# Antibody Fv variants against a Nocardia copper-binding protein

The target is a copper-binding protein from Nocardia: MTPRRGWGTKRQALTTLAALSALALAACSSGGGDPGAATDRESAITSSPGNSTQIAVSENEFSINIANPPSTAGAYTFVVENSGSVSHDLAIEGPGVESRRTPRIERGESGELAVDLEPGTYTLWCSVGNHRELGMSTEIIVS

Starting Fv (each chain numbered sequentially, with heavy and light residues prefixed H: and L:, and target residues unprefixed): VH: QVQLVQSGAEVKKPGASVKVSCKASGYTFTQYLIHWVRQAPGQGLEWMGYIYPFNFFTKYNEKFRGKATMTSDTSASTAYMELSSLRSDDTAVYYCARFDLEIVAMDYWGQGTTVTVSS VL: DIVMTQSPSTLSASVGDRVTITCKASQDIKSYLAWYQQKPGKAPKLLISDASTLQSGVPSRFSGSGSGTEFTLTISSLQPDDFATYFCQQALNGQGTFGQGTKLEIK

Folding the sequences together gives this model.
């Protein structure tokens, strides 16, 4: 298992895996590569750009709710909705991820955080005020 | 301008109850906690508990569990604290205070309500 | 439960003096510490949040420092308006536990 860079920018690190599709004009679009137009068709030659799995997160006072948490290593984007009445964020720390966080998310707004997860335990929390200590902390286990 | 205006002074006999009100104005009532703090004559500040008007969560100092009941009415932007089974050592000034969850402090206080319990 | 201990309980000082009030927590409260000023017959007034953040409108002669278990409030040049009682408060766990208070008196 190769080590991953896991570390991205604090704002919007998006790891993309570049995919090269040689021009293979064998058929119409019945799926396949995605050079900017979505299709279901796979091309015979792919070096796929990195895709991240989106994980829905809901935050309020004082909980972090993740209905389908990540369970396997890979590239993920946490999509965090603030359903509470005060500002929140989402911070994460664990193997290959050092204290990454979303921007501050105002009430009714959403924010995103893209990370590469390795096997291990990750801690997620809200870093606003004392919200972590009020209950806004959770763990996920990635294998 | 943020204001917390409390109900007036109360004189009660032992065994009675009292309900103190705290009317908030100048801010979004559901975005802040309301804490209750008492100060007996000549004494320091004693934290009693809080209510969160957004979801009606309460947290009590264990000393006041069963003694104090904290409620709120969002349509009136008003928090309440009821004290039951009053005793003479419940004589104190009772403050409400707005607690800001981002700066983690009580940034605005009511003027206080004096409750005197005597026979 | 977290216990907050202030020292001294009473402090006599003169206008112009530098004064320091200490607050000790019974366990690590990180920076979740506020300072309040109270004058006789009045509600407390917030001076400092998050151990060191001066509240808007509070004179710059007030400062706070510390983290973990030990915190200080300093008044660099005491003014007549500063004679009052001062309270620290921890807010780590949602409980607003106060110290016993420090009465600052004119010498």
């Amino acid at each position: 298992m190769t080590p991953r860079r896991g570390w991205g920018t604090k704002r919007q690190a998006l790891t993309t895996l570049a995919a090269l599709s040689a021009l293979a004009l064998a058929a119409c679009s019945s799926g396949g590569g995605d050079p900017g137009a979505a299709t279901d068709r796979e091309s015979a030659i792919t070096s796929s750009p990195g895709n991240s799995t989106q994980i829905a997160v809901s935050e309020n006072e004082f909980s972090i709710n993740i209905a389908n948490p990540p369970s396997t290593a890979g590239a993920y984007t946490f999509v965090v909705e603030n359903s509470g009445s005060v500002s929140h964020d989402l911070a994460i720390e664990g193997p290959g991820v050092e204290s990454r966080r979303t921007p501050r998310i105002e009430r009714g707004e959403s924010g995103e955080l893209a990370v590469d997860l390795e096997p291990g335990t990750y801690t997620l929390w809200c870093s606003v005020g004392n919200h972590r200590e009020l209950g806004m902390s959770t763990e996920i286990i990635v294998s | 301008q943020v204001q917390l205006v409390q109900s007036g002074a109360e004189v009660k006999k032992p065994g009675a109850s009292v309900k103190v009100s705290c009317k908030a104005s100048g801010y979004t009532f559901t975005q802040y906690l309301i804490h209750w703090v008492r100060q007996a004559p000549g004494q320091g500040l004693e934290w009693m508990g809080y209510i969160y008007p957004f979801n009606f969560f309460t947290k009590y100092n264990e000393k006041f569990r069963g003694k104090a009941t904290m409620t709120s009415d969002t349509s009136a932007s008003t928090a309440y604290m009821e004290l039951s089974s009053l005793r003479s050592d419940d004589t104190a000034v009772y403050y409400c205070a707005r607690f800001d969850l981002e700066i983690v402090a009580m940034d605005y206080w009511g003027q206080g309500t004096t409750v005197t319990v005597s026979s | 439960d977290i216990v907050m201990t202030q020292s001294p309980s009473t402090l006599s000082a003169s206008v112009g003096d530098r004064v320091t009030i200490t607050c000790k927590a019974s366990q690590d409260i990180k920076s979740y510490l506020a300072w309040y000023q109270q004058k006789p017959g009045k509600a407390p007034k917030l001076l400092i949040s998050d151990a060191s953040t001066l509240q808007s409108g509070v004179p710059s002669r007030f400062s706070g420092s510390g983290s973990g278990t030990e915190f200080t409030l300093t008044i660099s040049s005491l003014q007549p308006d500063d004679f009052a009682t001062y309270f620290c408060q921890q807010a780590l766990n949602g409980q607003g536990t106060f110290g016993q208070g420090t009465k600052l008196e004119i010498k």

All structures and changes in binding described here come from computation, not from experiment.

## Heavy-chain contacts in CDR-H3 and CDR-H2

Substituting L to I at position H:101, in CDR-H3, is predicted to diminish binding sharply. H:L101 rests against F62 and hydrogen-bonds through its backbone to H131, whereas the variant cannot be placed reliably on the target. Isoleucine branches closer to the backbone and may fit this site poorly.

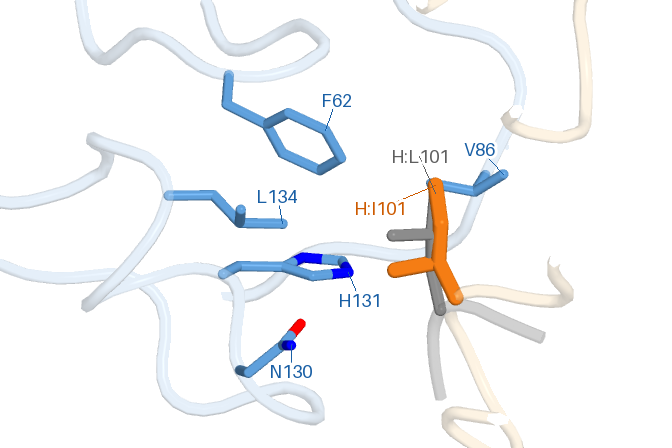
L to I at position H:101, with the old side chain in gray, the new one in orange and target residues including F62, V86 and H131 in blue. In every panel, a dashed line is a polar contact in that particular model; the text follows the consensus of the predictions, so the two can differ.

In CDR-H2, Y to K at position H:52 scores far below the starting design. The tyrosine hydrogen-bonds to E61 and S85 and lies against E61 and F62. Lysine yields no dependable complex, suggesting that a charge complementary to E61 cannot replace the ring and its hydroxyl.

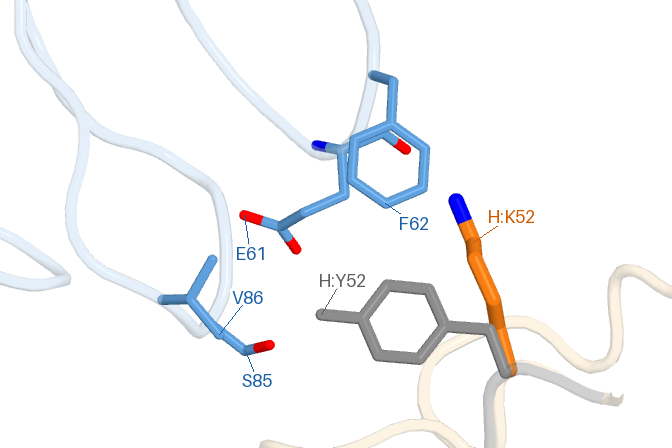
Y to K at position H:52, with target residues E61, F62, S85 and V86.

E to Y at position H:102, in CDR-H3, is expected to reduce affinity greatly. The glutamate forms a salt bridge with R104, hydrogen-bonds to S87 and contacts V128. With tyrosine the binding mode is uncertain, plausibly because a bulky neutral ring cannot supply the charge pairing. The starting design remains the current lead.

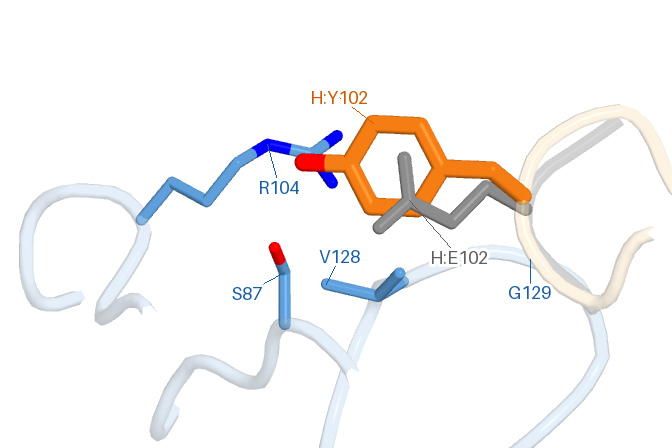
E to Y at position H:102, with target residues S87, R104 and V128.

## Aromatic contacts in CDR-L1 and CDR-H2

Y to F at position L:32, in CDR-L1, comes out ahead in the prediction and becomes the current lead. Phenylalanine keeps the ring against G129, N130 and E133 but gives up hydrogen bonds to E133 and the G129 backbone. Those bonds may not repay the cost of stripping water from the hydroxyl.

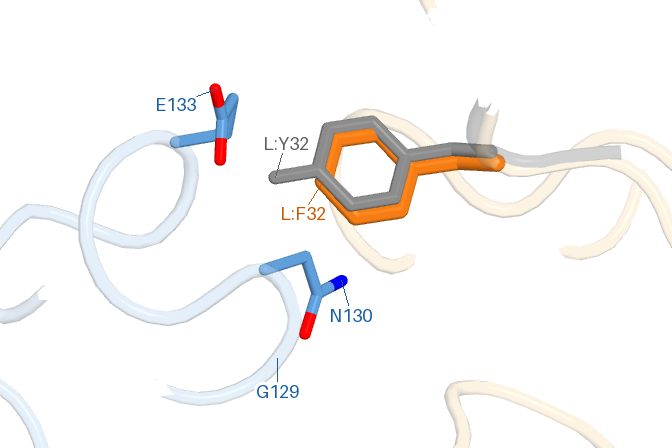
Y to F at position L:32, with target residues G129, N130 and E133.

The variant with F to G at position H:54, in CDR-H2, scores far below the current lead. The ring covers E61, G84 and S85, while glycine makes no lasting contact. The Fv shifts, losing the backbone hydrogen bonds from H:T30 to S85 and H:L101 to H131, along with the contact between L:F32 and E133. The ring therefore appears to help seat both chains.

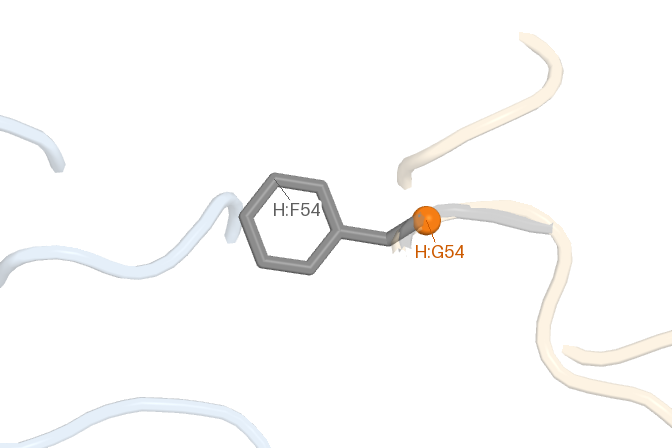
F to G at position H:54.

Combining F to Y at position L:32 with A to T at position L:91, in CDR-L3, is predicted to diminish binding. Tyrosine regains its hydrogen bond to the G129 backbone, and threonine keeps the backbone bond that alanine makes to N130. The returning hydroxyl could account for the decline, but this comparison does not separate the two substitutions. Neither is kept.

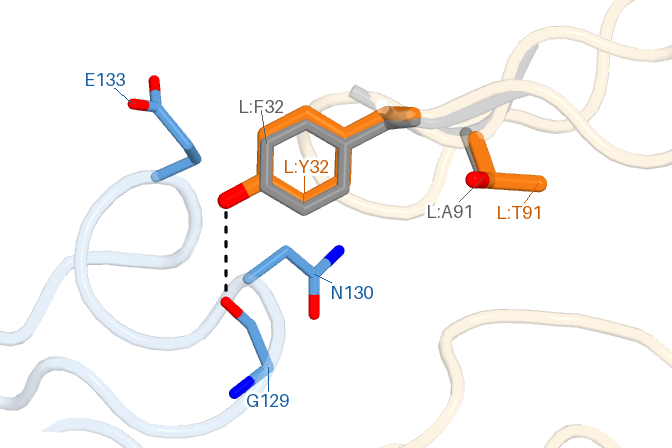
F to Y at position L:32 and A to T at position L:91, with target residues G129, N130 and E133.

## The target surface around F62 and S85

L to I at position H:101, now made alongside L:F32, comes out far behind in the prediction. Leucine's contacts with F62 and H131 again give way to an unresolved binding mode, reinforcing the inference that side-chain shape matters here as well as hydrophobicity.

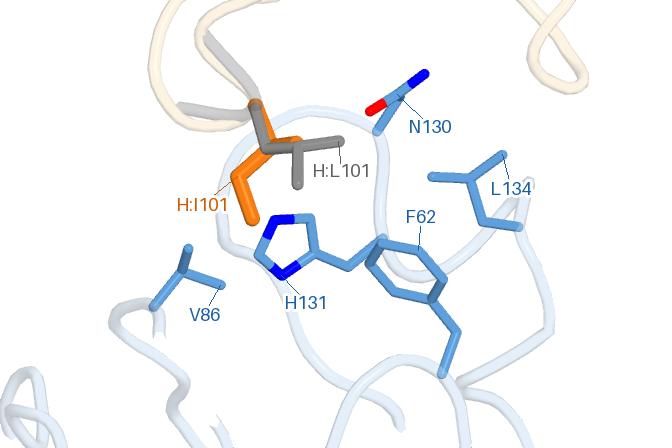
L to I at position H:101, with target residues F62, V86, N130, H131 and L134.

In CDR-H1, Q to D at position H:31 is expected to reduce affinity substantially. Glutamine sits against S85 and hydrogen-bonds to its backbone, whereas aspartate forms salt bridges with R11 and R107 in a shifted complex. H:L101 loses its bond to H131, H:E102 its contact with V128, and L:F32 its contact with E133. The new charge pairs seem not to offset these losses, and the current lead stands.

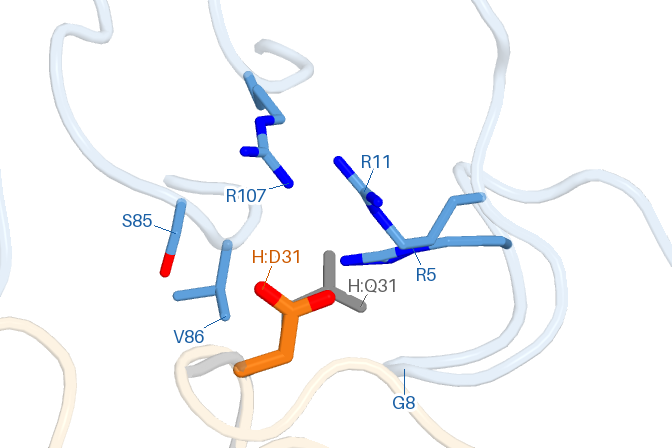
Q to D at position H:31, with target residues including R11, S85 and R107.

## CDR-L3 and the target segment from N130 to L134

L to K at position L:92 scores about level with the current lead and is not adopted. Both residues lie against E133, and lysine adds a backbone hydrogen bond to N130 but no salt bridge. The Fv also moves, breaking the bond from H:N55 to the E61 backbone, so gain and loss may cancel.

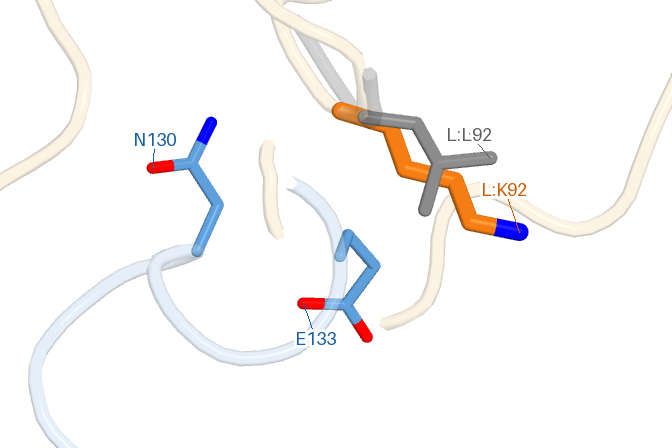
L to K at position L:92, with target residues N130 and E133.

N to P at position L:93 is predicted to diminish binding severely. Asparagine only grazes L134, yet the proline variant has no well-defined placement. So slight a contact hardly explains the drop; proline may instead distort CDR-L3 by restricting its backbone.

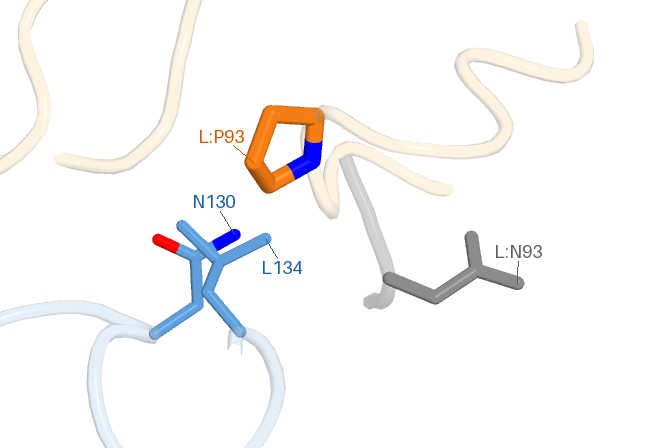
N to P at position L:93, with target residues N130 and L134.

A to N at position L:91 is expected to enhance affinity, and it joins L:F32 in the current lead. Alanine and asparagine make the same backbone hydrogen bond to N130, so the contacts leave this gain unexplained.

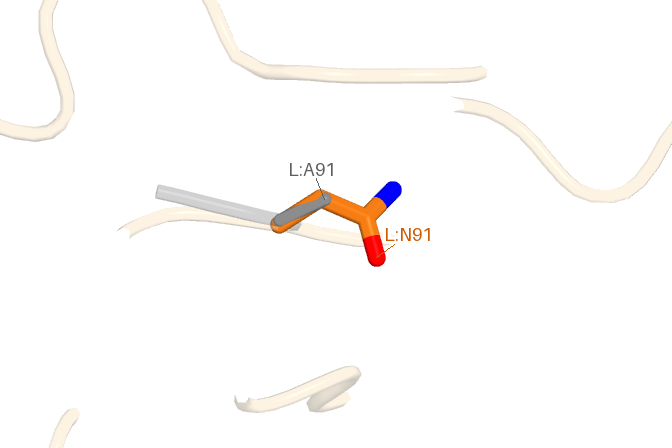
A to N at position L:91.

Together, F to D at position H:57, in CDR-H2, and N to T at position L:93 score above the current lead, and both are carried forward. H:F57 only brushes E61, and aspartate has no persistent target contact. At L:93, marginal contacts with N130, E133 and L134 become firmer packing against E133. Either that packing or the removal of a little-used hydrophobic ring could help, but neither is tested alone.

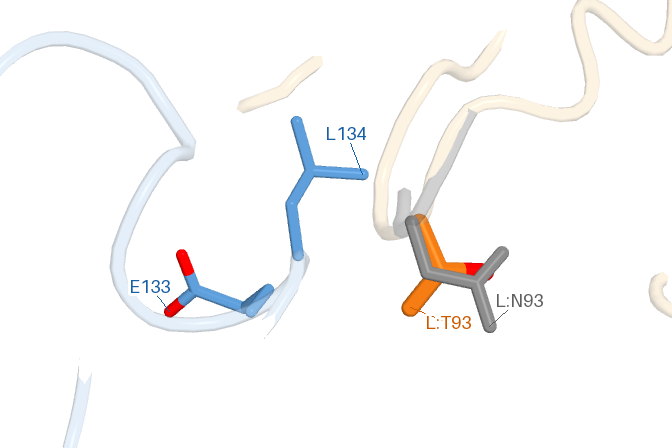
N to T at position L:93, with target residues E133 and L134.

## Packing around G129 and G84

With F to L at position L:32, the variant comes out far behind in the prediction. Phenylalanine spans G129, N130 and E133, while leucine gives no trustworthy model of the complex. This surface probably suits a flat ring better than a branched aliphatic group.

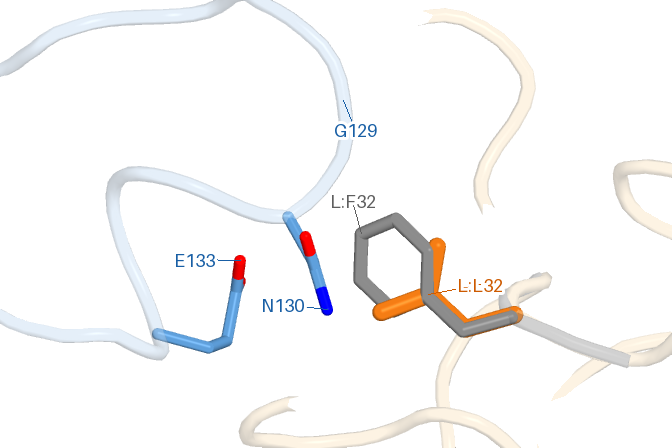
F to L at position L:32, with target residues G129, N130 and E133.

F to Y at position H:54 leaves predicted binding essentially unchanged, so phenylalanine stays. Both rings cover G84 and S85, and tyrosine adds a hydrogen bond to the S83 backbone. The ring packing appears to be what counts.

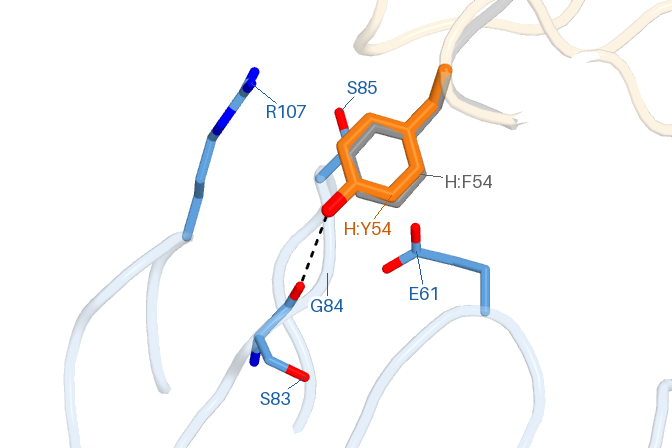
F to Y at position H:54, with target residues including S83, G84 and S85.

Pairing V to S at position H:104, in CDR-H3, with F to Q at position L:32 is expected to reduce affinity greatly, and neither is retained. Valine's packing against G129 and N130 is exchanged for hydrogen bonding to N130. Glutamine bonds to the G129 backbone but keeps only the N130 part of the ring's packing. L:T93 also loses contact with E133, and H:E102 approaches the like-charged E106. Polar bonds seem a poor trade for packing here, although each substitution's share is unknown.

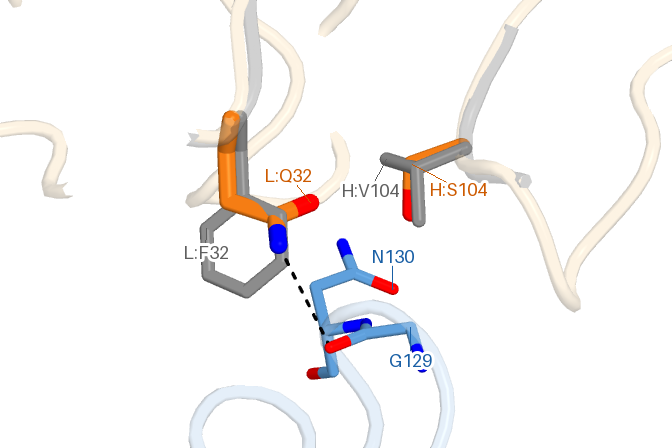
V to S at position H:104 and F to Q at position L:32, with target residues G129 and N130.

## The interface as a whole

The best design carries Y to F at position L:32, A to N at position L:91, N to T at position L:93 and F to D at position H:57. It scores far above the starting design, and its interface is predicted with confidence.

Its sequence is: VH: QVQLVQSGAEVKKPGASVKVSCKASGYTFTQYLIHWVRQAPGQGLEWMGYIYPFNFDTKYNEKFRGKATMTSDTSASTAYMELSSLRSDDTAVYYCARFDLEIVAMDYWGQGTTVTVSS VL: DIVMTQSPSTLSASVGDRVTITCKASQDIKSFLAWYQQKPGKAPKLLISDASTLQSGVPSRFSGSGSGTEFTLTISSLQPDDFATYFCQQNLTGQGTFGQGTKLEIK

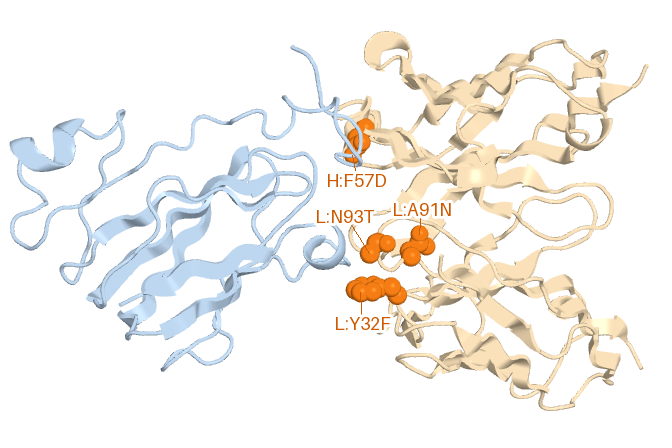
The final complex, with the target in pale blue, the Fv in pale orange and side chains that differ from the start as orange spheres.

On the heavy chain, the predictions favor leucine at H:101 against F62 and V86, and glutamate at H:102 paired with R104 and S87. They also favor tyrosine at H:52 against E61, glutamine at H:31 beside S85, and either phenylalanine or tyrosine at H:54 over G84 and S85.

Around G129, N130 and E133, they favor phenylalanine at L:32 and asparagine at L:91. Valine at H:104, threonine at L:93 and the non-contacting aspartate at H:57 are supported only by paired substitutions. L:92 accepts leucine or lysine, while the salt bridge from L:K30 to E133 is present but untested.

The predictions argue against removing the rings at H:52, H:54 or L:32, and against isoleucine at H:101, tyrosine at H:102, aspartate at H:31 or proline at L:93. Overall, they favor preserving well-shaped packing and the charge pair with R104 over adding hydrogen bonds or salt bridges at their expense.